Mutations in a nanobody against a phage gp6-like head-tail connector protein

The target is a phage gp6-like head-tail connector protein from Bacillota, possibly a single domain of it.

Target sequence: MIVSLAEAKEWLTVDYDDKDNDIQLLCDSAEAYLFNATGITFDNTNPLAKLYCRVLITDWFDNNGLMTDKVSEKARFSLQSIMLQLQYSYTVDTTTTTGV

Starting nanobody, numbered sequentially along the chain: QVQLQESGGGLVQAGDSLRLSCTTSGSTSSIFGTGWFRQAPGEEREFGASISKLGGTLYADSVKGRFTISRDNAKNTVYLQMNSLKAEDTAVYYCAARTLIGGNDEEYYDYWGQGTQVTVSS

Structure prediction before any mutation:
Amino acid sequence: MIVSLAEAKEWLTVDYDDKDNDIQLLCDSAEAYLFNATGITFDNTNPLAKLYCRVLITDWFDNNGLMTDKVSEKARFSLQSIMLQLQYSYTVDTTTTTGV
Amino acid sequence: QVQLQESGGGLVQAGDSLRLSCTTSGSTSSIFGTGWFRQAPGEEREFGASISKLGGTLYADSVKGRFTISRDNAKNTVYLQMNSLKAEDTAVYYCAARTLIGGNDEEYYDYWGQGTQVTVSS
């Protein structure tokens, strides 16, 4: 789990509960999107993975909460920048080998 | 902007191994992921395996445990090691690269090689 429901609600400035199921789905979808892009399962300890998910969740929420693989052009540029930083800070040895 | 060239295809017997290579050239620093797709006669092209710039790997269920994707960044080459080959693995194998962020579906792959034939006789 990269993003909790509570974190997402804080980011979206949502202080009510009637969209909790929708927001949880956005959190799960953002994590899946990052996994499909990278083949890497991140957790809540990577701040760049969190930022990547925040951009997705916010963009999708602003678009009627639709779960798509489409993002706005502004979001796409932000995601590309974050991905480049992830690549720079992340090493193959932490992802594909069992401690060798 | 990005060119891909596959090699290593051929005719083998069931149970054999074969290693495919995909060499990329051009704007290779812009590649976020490289993958192998395959198309059997009369079938739609299907995902086989992919490796991202971060080194994460994804496999179709039909090849998991038998195929291994790897990368040599010094040679700009991605390999597909295919072990325990079966007649059902017979297909044209395409190397593909995606330069855009997104999912891993075929539609995200914007550069494609010409394909290499792999034939597995039983």

All structures and binding outcomes described here are computed predictions, not measurements.

Trial 1 introduces S52D/T99D into the starting nanobody, which serves as the first template, meaning the best design so far. Predicted binding is worse. In the template, S52 of CDR2 rests against target T38 and hydrogen bonds to its backbone, while T99 of CDR3 has no consistent contact. The variant cannot be placed on the target with confidence. Burying a carboxylate where a small hydroxyl sat could be costly, but either aspartate may be responsible, and neither is kept.

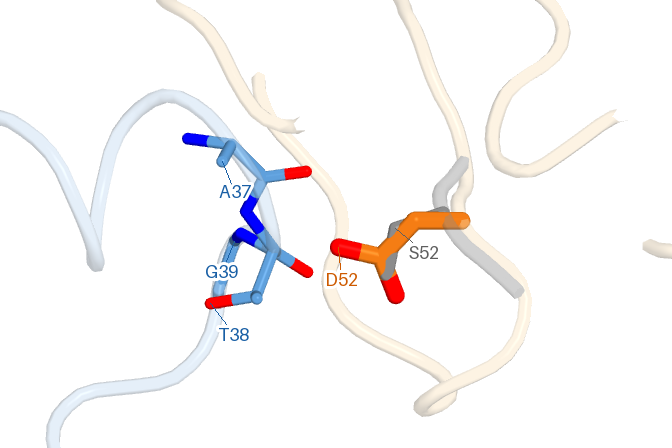
S52D near target A37, T38 and G39, with the variant laid onto the template's pose and the old side chain in gray, the new one in orange and target residues in blue. These views use one predicted model apiece and draw its polar contacts as dashes; the text counts only contacts that most of the models share.

Trial 2 tests G56P/E107N, and predicted binding weakens. Binder G56, in CDR2, only grazes target T38, G39 and I40, while E107, in CDR3, lies near the like charge of target D69. Asparagine should relieve that repulsion, yet the variant has no reliable binding pose. Proline may crowd the target or distort CDR2, although the two mutations cannot be judged separately.

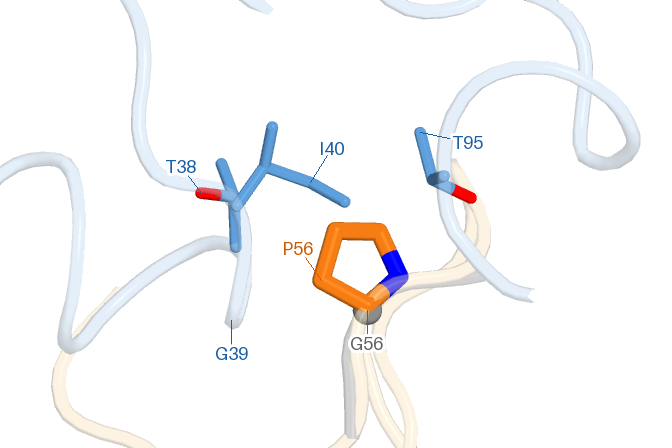
G56P near target T38, G39 and I40, with the variant laid onto the template's pose.

In trial 3, G56H/R98K compromises predicted affinity. The template's R98, in CDR3, lies against target A37 and hydrogen bonds to its backbone. Lysine keeps the charge but has less reach and fewer ways to donate hydrogen bonds, and histidine adds a ring where G56 had no side chain. Either could disturb the fit, but the modelled complex is too uncertain to say which does.

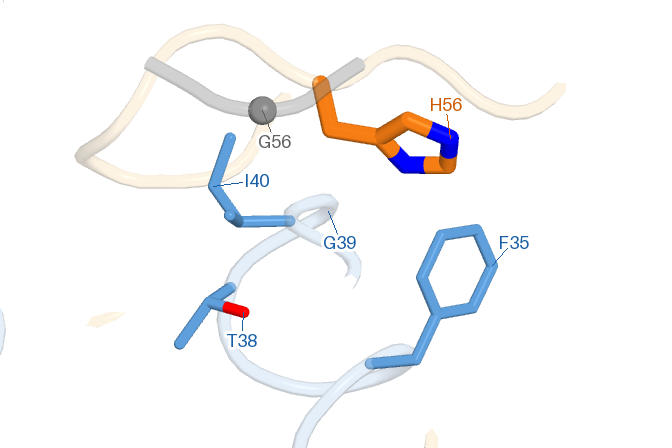
G56H beside target F35, T38, G39 and I40.

After K53G in trial 4, the binder is predicted to hold the target far more tightly than the template does. K53, in CDR2, packs against target Q87, whereas the glycine makes a backbone hydrogen bond to target T91. The neighbouring binder residue L54 also gains contacts with target F42 and L86. Removing the long side chain probably lets the loop settle closer and seat its leucine more fully among these hydrophobic residues. The K53G design becomes the template.

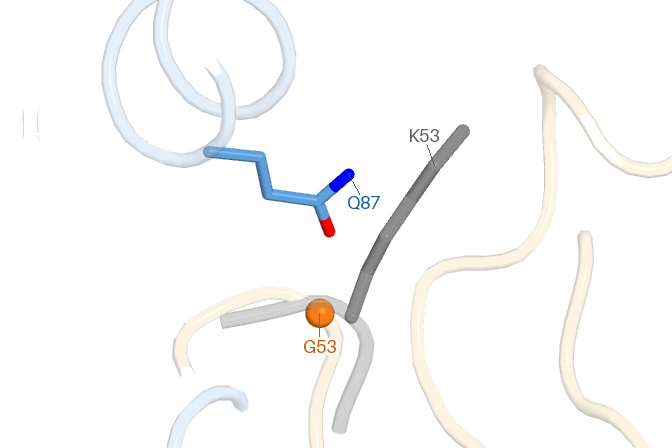
K53G beside target Q87.

In trial 5, N104L is predicted to make the nanobody bind worse. N104, in CDR3, makes only glancing contact with target N36, and leucine packs against that residue more fully. Elsewhere, however, binder F32 loses target L84, binder L54 loses target L86, and binder R98 loses its hydrogen bond to the target A37 backbone. A nonpolar side chain against this polar residue appears to shift the interface at a net cost, so N104 stays.

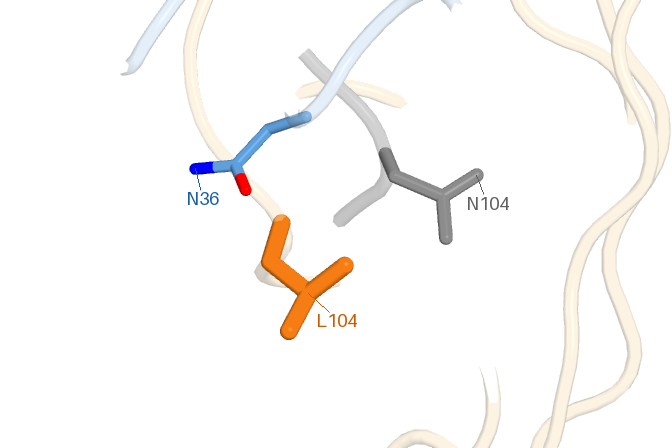
N104L beside target N36.

Trial 6 makes G53R, and the computed verdict is much worse binding. The template's glycine hydrogen bonds through its backbone to target T91, while the arginine variant yields no dependable pose. Both long, basic side chains seen here, lysine and arginine, fare far worse than glycine, which suggests that this position needs close backbone approach or glycine's conformational freedom.

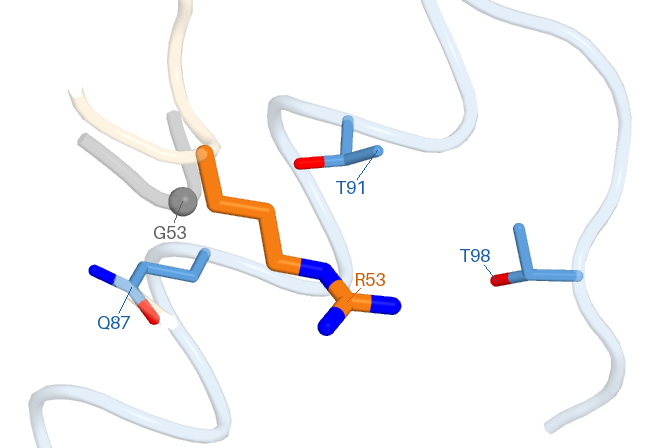
G53R near target Q87, T91 and T98.

Trial 7 combines L100P/Y108D in CDR3, and predicted binding is better than the template's. L100 has no stable contact, whereas P100 sits against Q80, M83 and L84 on a target helix. Binder Y108 only brushes target D69, and D108 makes no lasting contact. Binder G103 gains a backbone hydrogen bond to target Y33, binder N104 gains one to the target N36 backbone, and binder F32 picks up target Q87. Three binder contacts are lost: F32 with target L84, L54 with target L86, and I101 with target L79. Proline plausibly shapes the loop while supplying a compact nonpolar surface, though the aspartate's share of the gain is unknown. Both mutations enter the template.

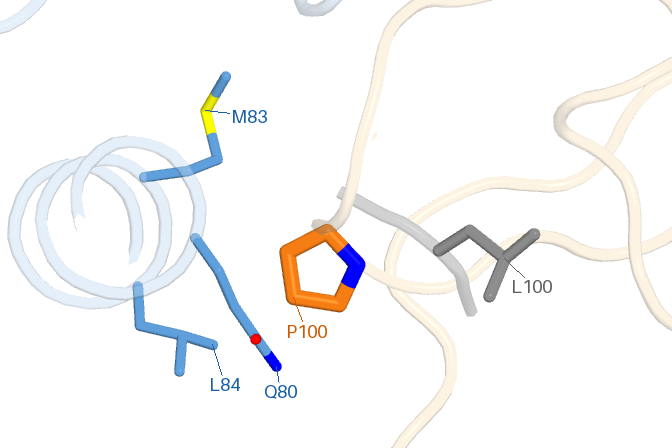
L100P against target Q80, M83 and L84, with the earlier binder laid onto the new pose.

With L54M in trial 8, predicted binding holds about steady. Binder L54 fits against target T38, I40, F42, Q87 and Y90, and methionine keeps all of these while also reaching target L86. This largely hydrophobic site seems to accept either side chain, with methionine's greater flexibility perhaps offsetting its extra contact. The template retains leucine.

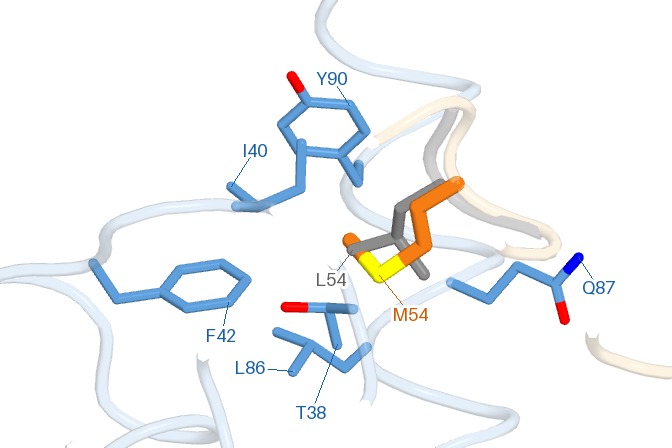
L54M among target T38, I40, F42, L86, Q87 and Y90.

In trial 9, G56K severely compromises predicted affinity. Binder G56 lightly touches target T38, G39 and I40, and with lysine in its place no convincing pose emerges. As a single mutation, this ties the loss to position 56 itself. The glycine's sparse contacts probably do not signal free space: a side chain may collide with the target, or the CDR2 turn may need a backbone conformation that glycine adopts most easily.

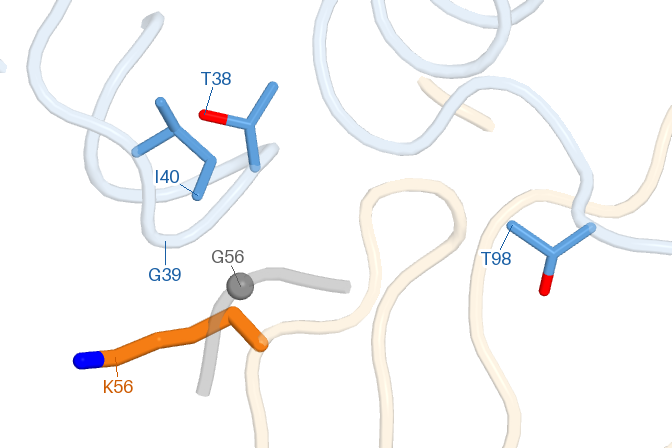
G56K near target T38, G39, I40 and T98.

After G56H/G102R in trial 10, the binder is expected to hold the target far more loosely than the template does. Binder G102, in CDR3, skims target Y33, A37 and Y52, much as G56 skims the target's T38 to I40 stretch. Giving both glycines large side chains leaves the binder's placement unresolved. The result matches those of the other variants at position 56, so it says little about G102R on its own.

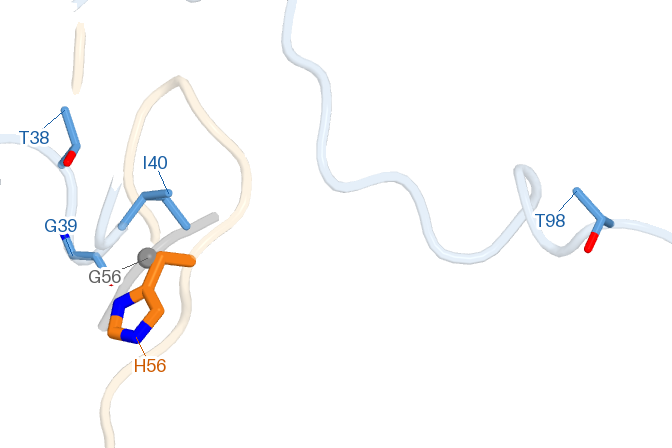
G56H near target T38, G39, I40 and T98.

In trial 11, S52T/G103F is predicted to make the nanobody bind much worse. T52 preserves the serine's packing and hydrogen bond to the backbone of target T38. Binder F103 lies against target Y33 and D69 but lacks the backbone hydrogen bond that G103 makes to Y33. The visible change is therefore at position 103, where a bulky ring may hold the loop away from the target, although a cost from threonine's extra methyl group cannot be excluded.

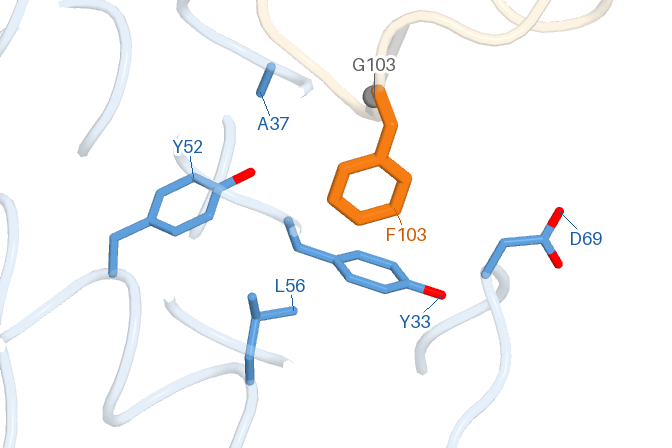
G103F near target Y33, A37, Y52, L56 and D69.

Trial 12 tests F32V/G55N, and the computed verdict is substantially worse binding. F32, in CDR1, spans target M83 and Q87, while the shorter valine reaches only M83. Binder position 55, in CDR2, has no consistent contact as either glycine or asparagine. CDR3 also suffers, as I101 loses target Q80 and N104 loses its hydrogen bond to the target N36 backbone. The aromatic ring may help brace the binder against the helix, but G55N could also contribute by altering CDR2.

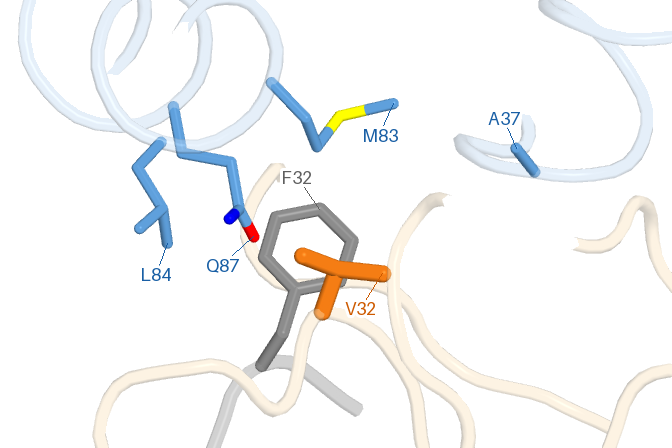
F32V near target A37, M83, L84 and Q87.

Trial 13 makes P100F, and predicted binding is worse than the template's. The phenylalanine contacts target R76 instead of the Q80, M83 and L84 patch that proline covers, and a new contact between binder I101 and target M83 does not compensate. Neither leucine nor phenylalanine occupies this patch from position 100, which suggests that proline's compact shape and constrained backbone matter more than hydrophobic bulk.

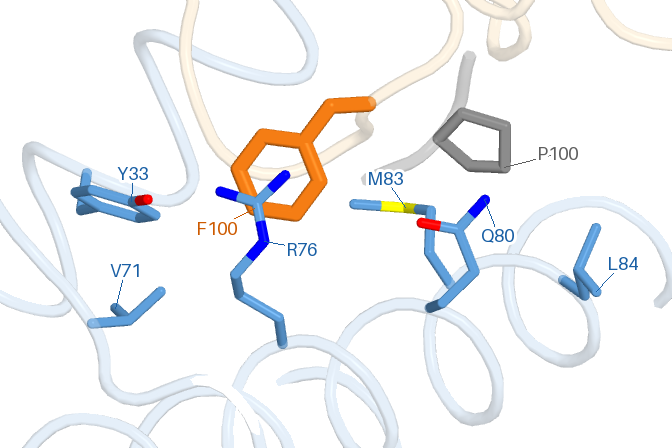
P100F near target R76, Q80, M83 and L84.

With R98Q/I101V in trial 14, predicted binding weakens sharply. Binder R98 hydrogen bonds to the target A37 backbone, whereas Q98 has no steady partner. Binder I101 touches target R76 and Q80, and the smaller valine keeps only Q80. The hydrogen bonds from binder G103 to target Y33 and from binder N104 to target N36 also disappear. Shortening both side chains seems to loosen CDR3 as a whole, with the share of each mutation unresolved.

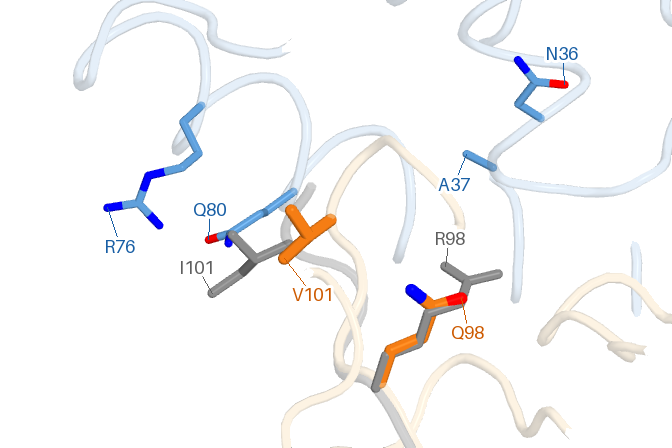
R98Q/I101V near target N36, A37, R76 and Q80.

In trial 15, I101R improves predicted affinity. The arginine retains isoleucine's packing against target R76 and Q80 and adds a salt bridge with target E73. It also brings a positive charge close to R76, but the salt bridge apparently outweighs that repulsion. Arginine suits this stretch of helix because its aliphatic portion can pack while its charged tip reaches the acidic residue. I101R joins the template.

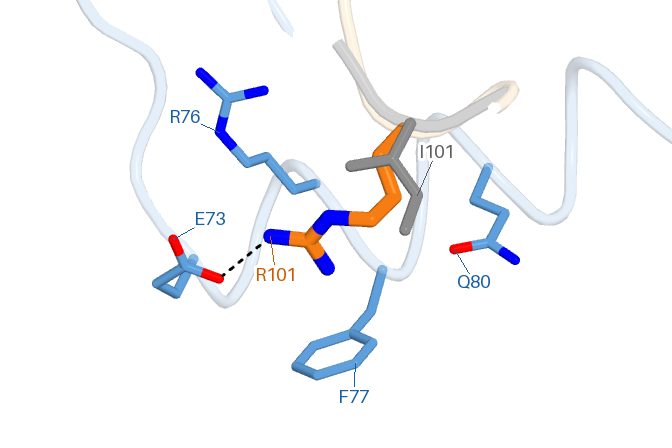
I101R beside target E73, R76, F77 and Q80.

After L58Y in trial 16, the binder is predicted to hold the target much more loosely than the template does. L58, in CDR2, nestles against target F35, N36 and G39, while tyrosine keeps only F35. The backbone hydrogen bond of binder G53, which in this template goes to target Q87, is also lost. The larger, rigid ring probably fits this spot poorly and displaces CDR2, so leucine stays.

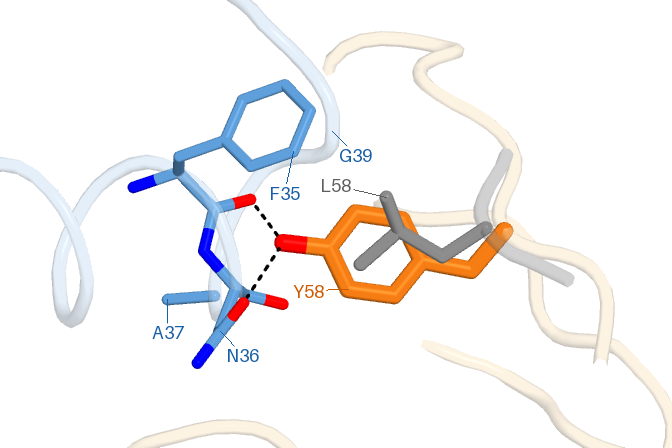
L58Y near target F35, N36, A37 and G39.

The best design overall is that of trial 15, carrying K53G/L100P/I101R/Y108D. It is predicted to bind far better than the starting nanobody, and its interface is modelled with confidence.

Final sequence: QVQLQESGGGLVQAGDSLRLSCTTSGSTSSIFGTGWFRQAPGEEREFGASISGLGGTLYADSVKGRFTISRDNAKNTVYLQMNSLKAEDTAVYYCAARTPRGGNDEEDYDYWGQGTQVTVSS

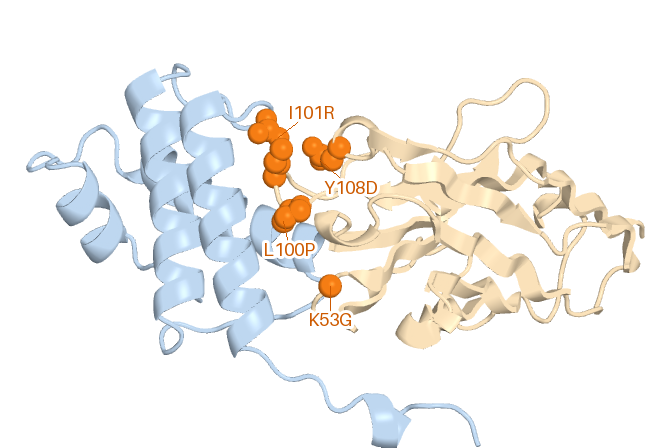
The whole final complex, with the target in pale blue, the binder in pale orange and the side chains that differ from the start as orange spheres.

The predictions favor a binder that combines close backbone approach with well-fitted nonpolar side chains. In CDR2, they favor a small hydroxyl at 52 for the target T38 backbone, glycine at 53 and 56, leucine or methionine at 54 against target I40, F42 and Y90, and leucine at 58 against target F35, N36 and G39. Along the target helix from E73 to Q87, they favor proline at binder position 100 and arginine at 101, with F32 retained against target M83 and Q87. Binder R98, G103 and N104 supply hydrogen bonds to target A37, Y33 and N36, respectively, while D108 is carried along without a demonstrated role.

The predictions disfavor long, basic side chains at binder positions 53 and 56, aromatic replacements at 58 and 100, and leucine at 104. Shortening F32 or R98 and enlarging G102 or G103 also look unfavorable, though that evidence comes only from paired mutations. An added local contact is not enough by itself: the favored designs keep both CDR2 and CDR3 seated, with their hydrogen bonds to the target intact.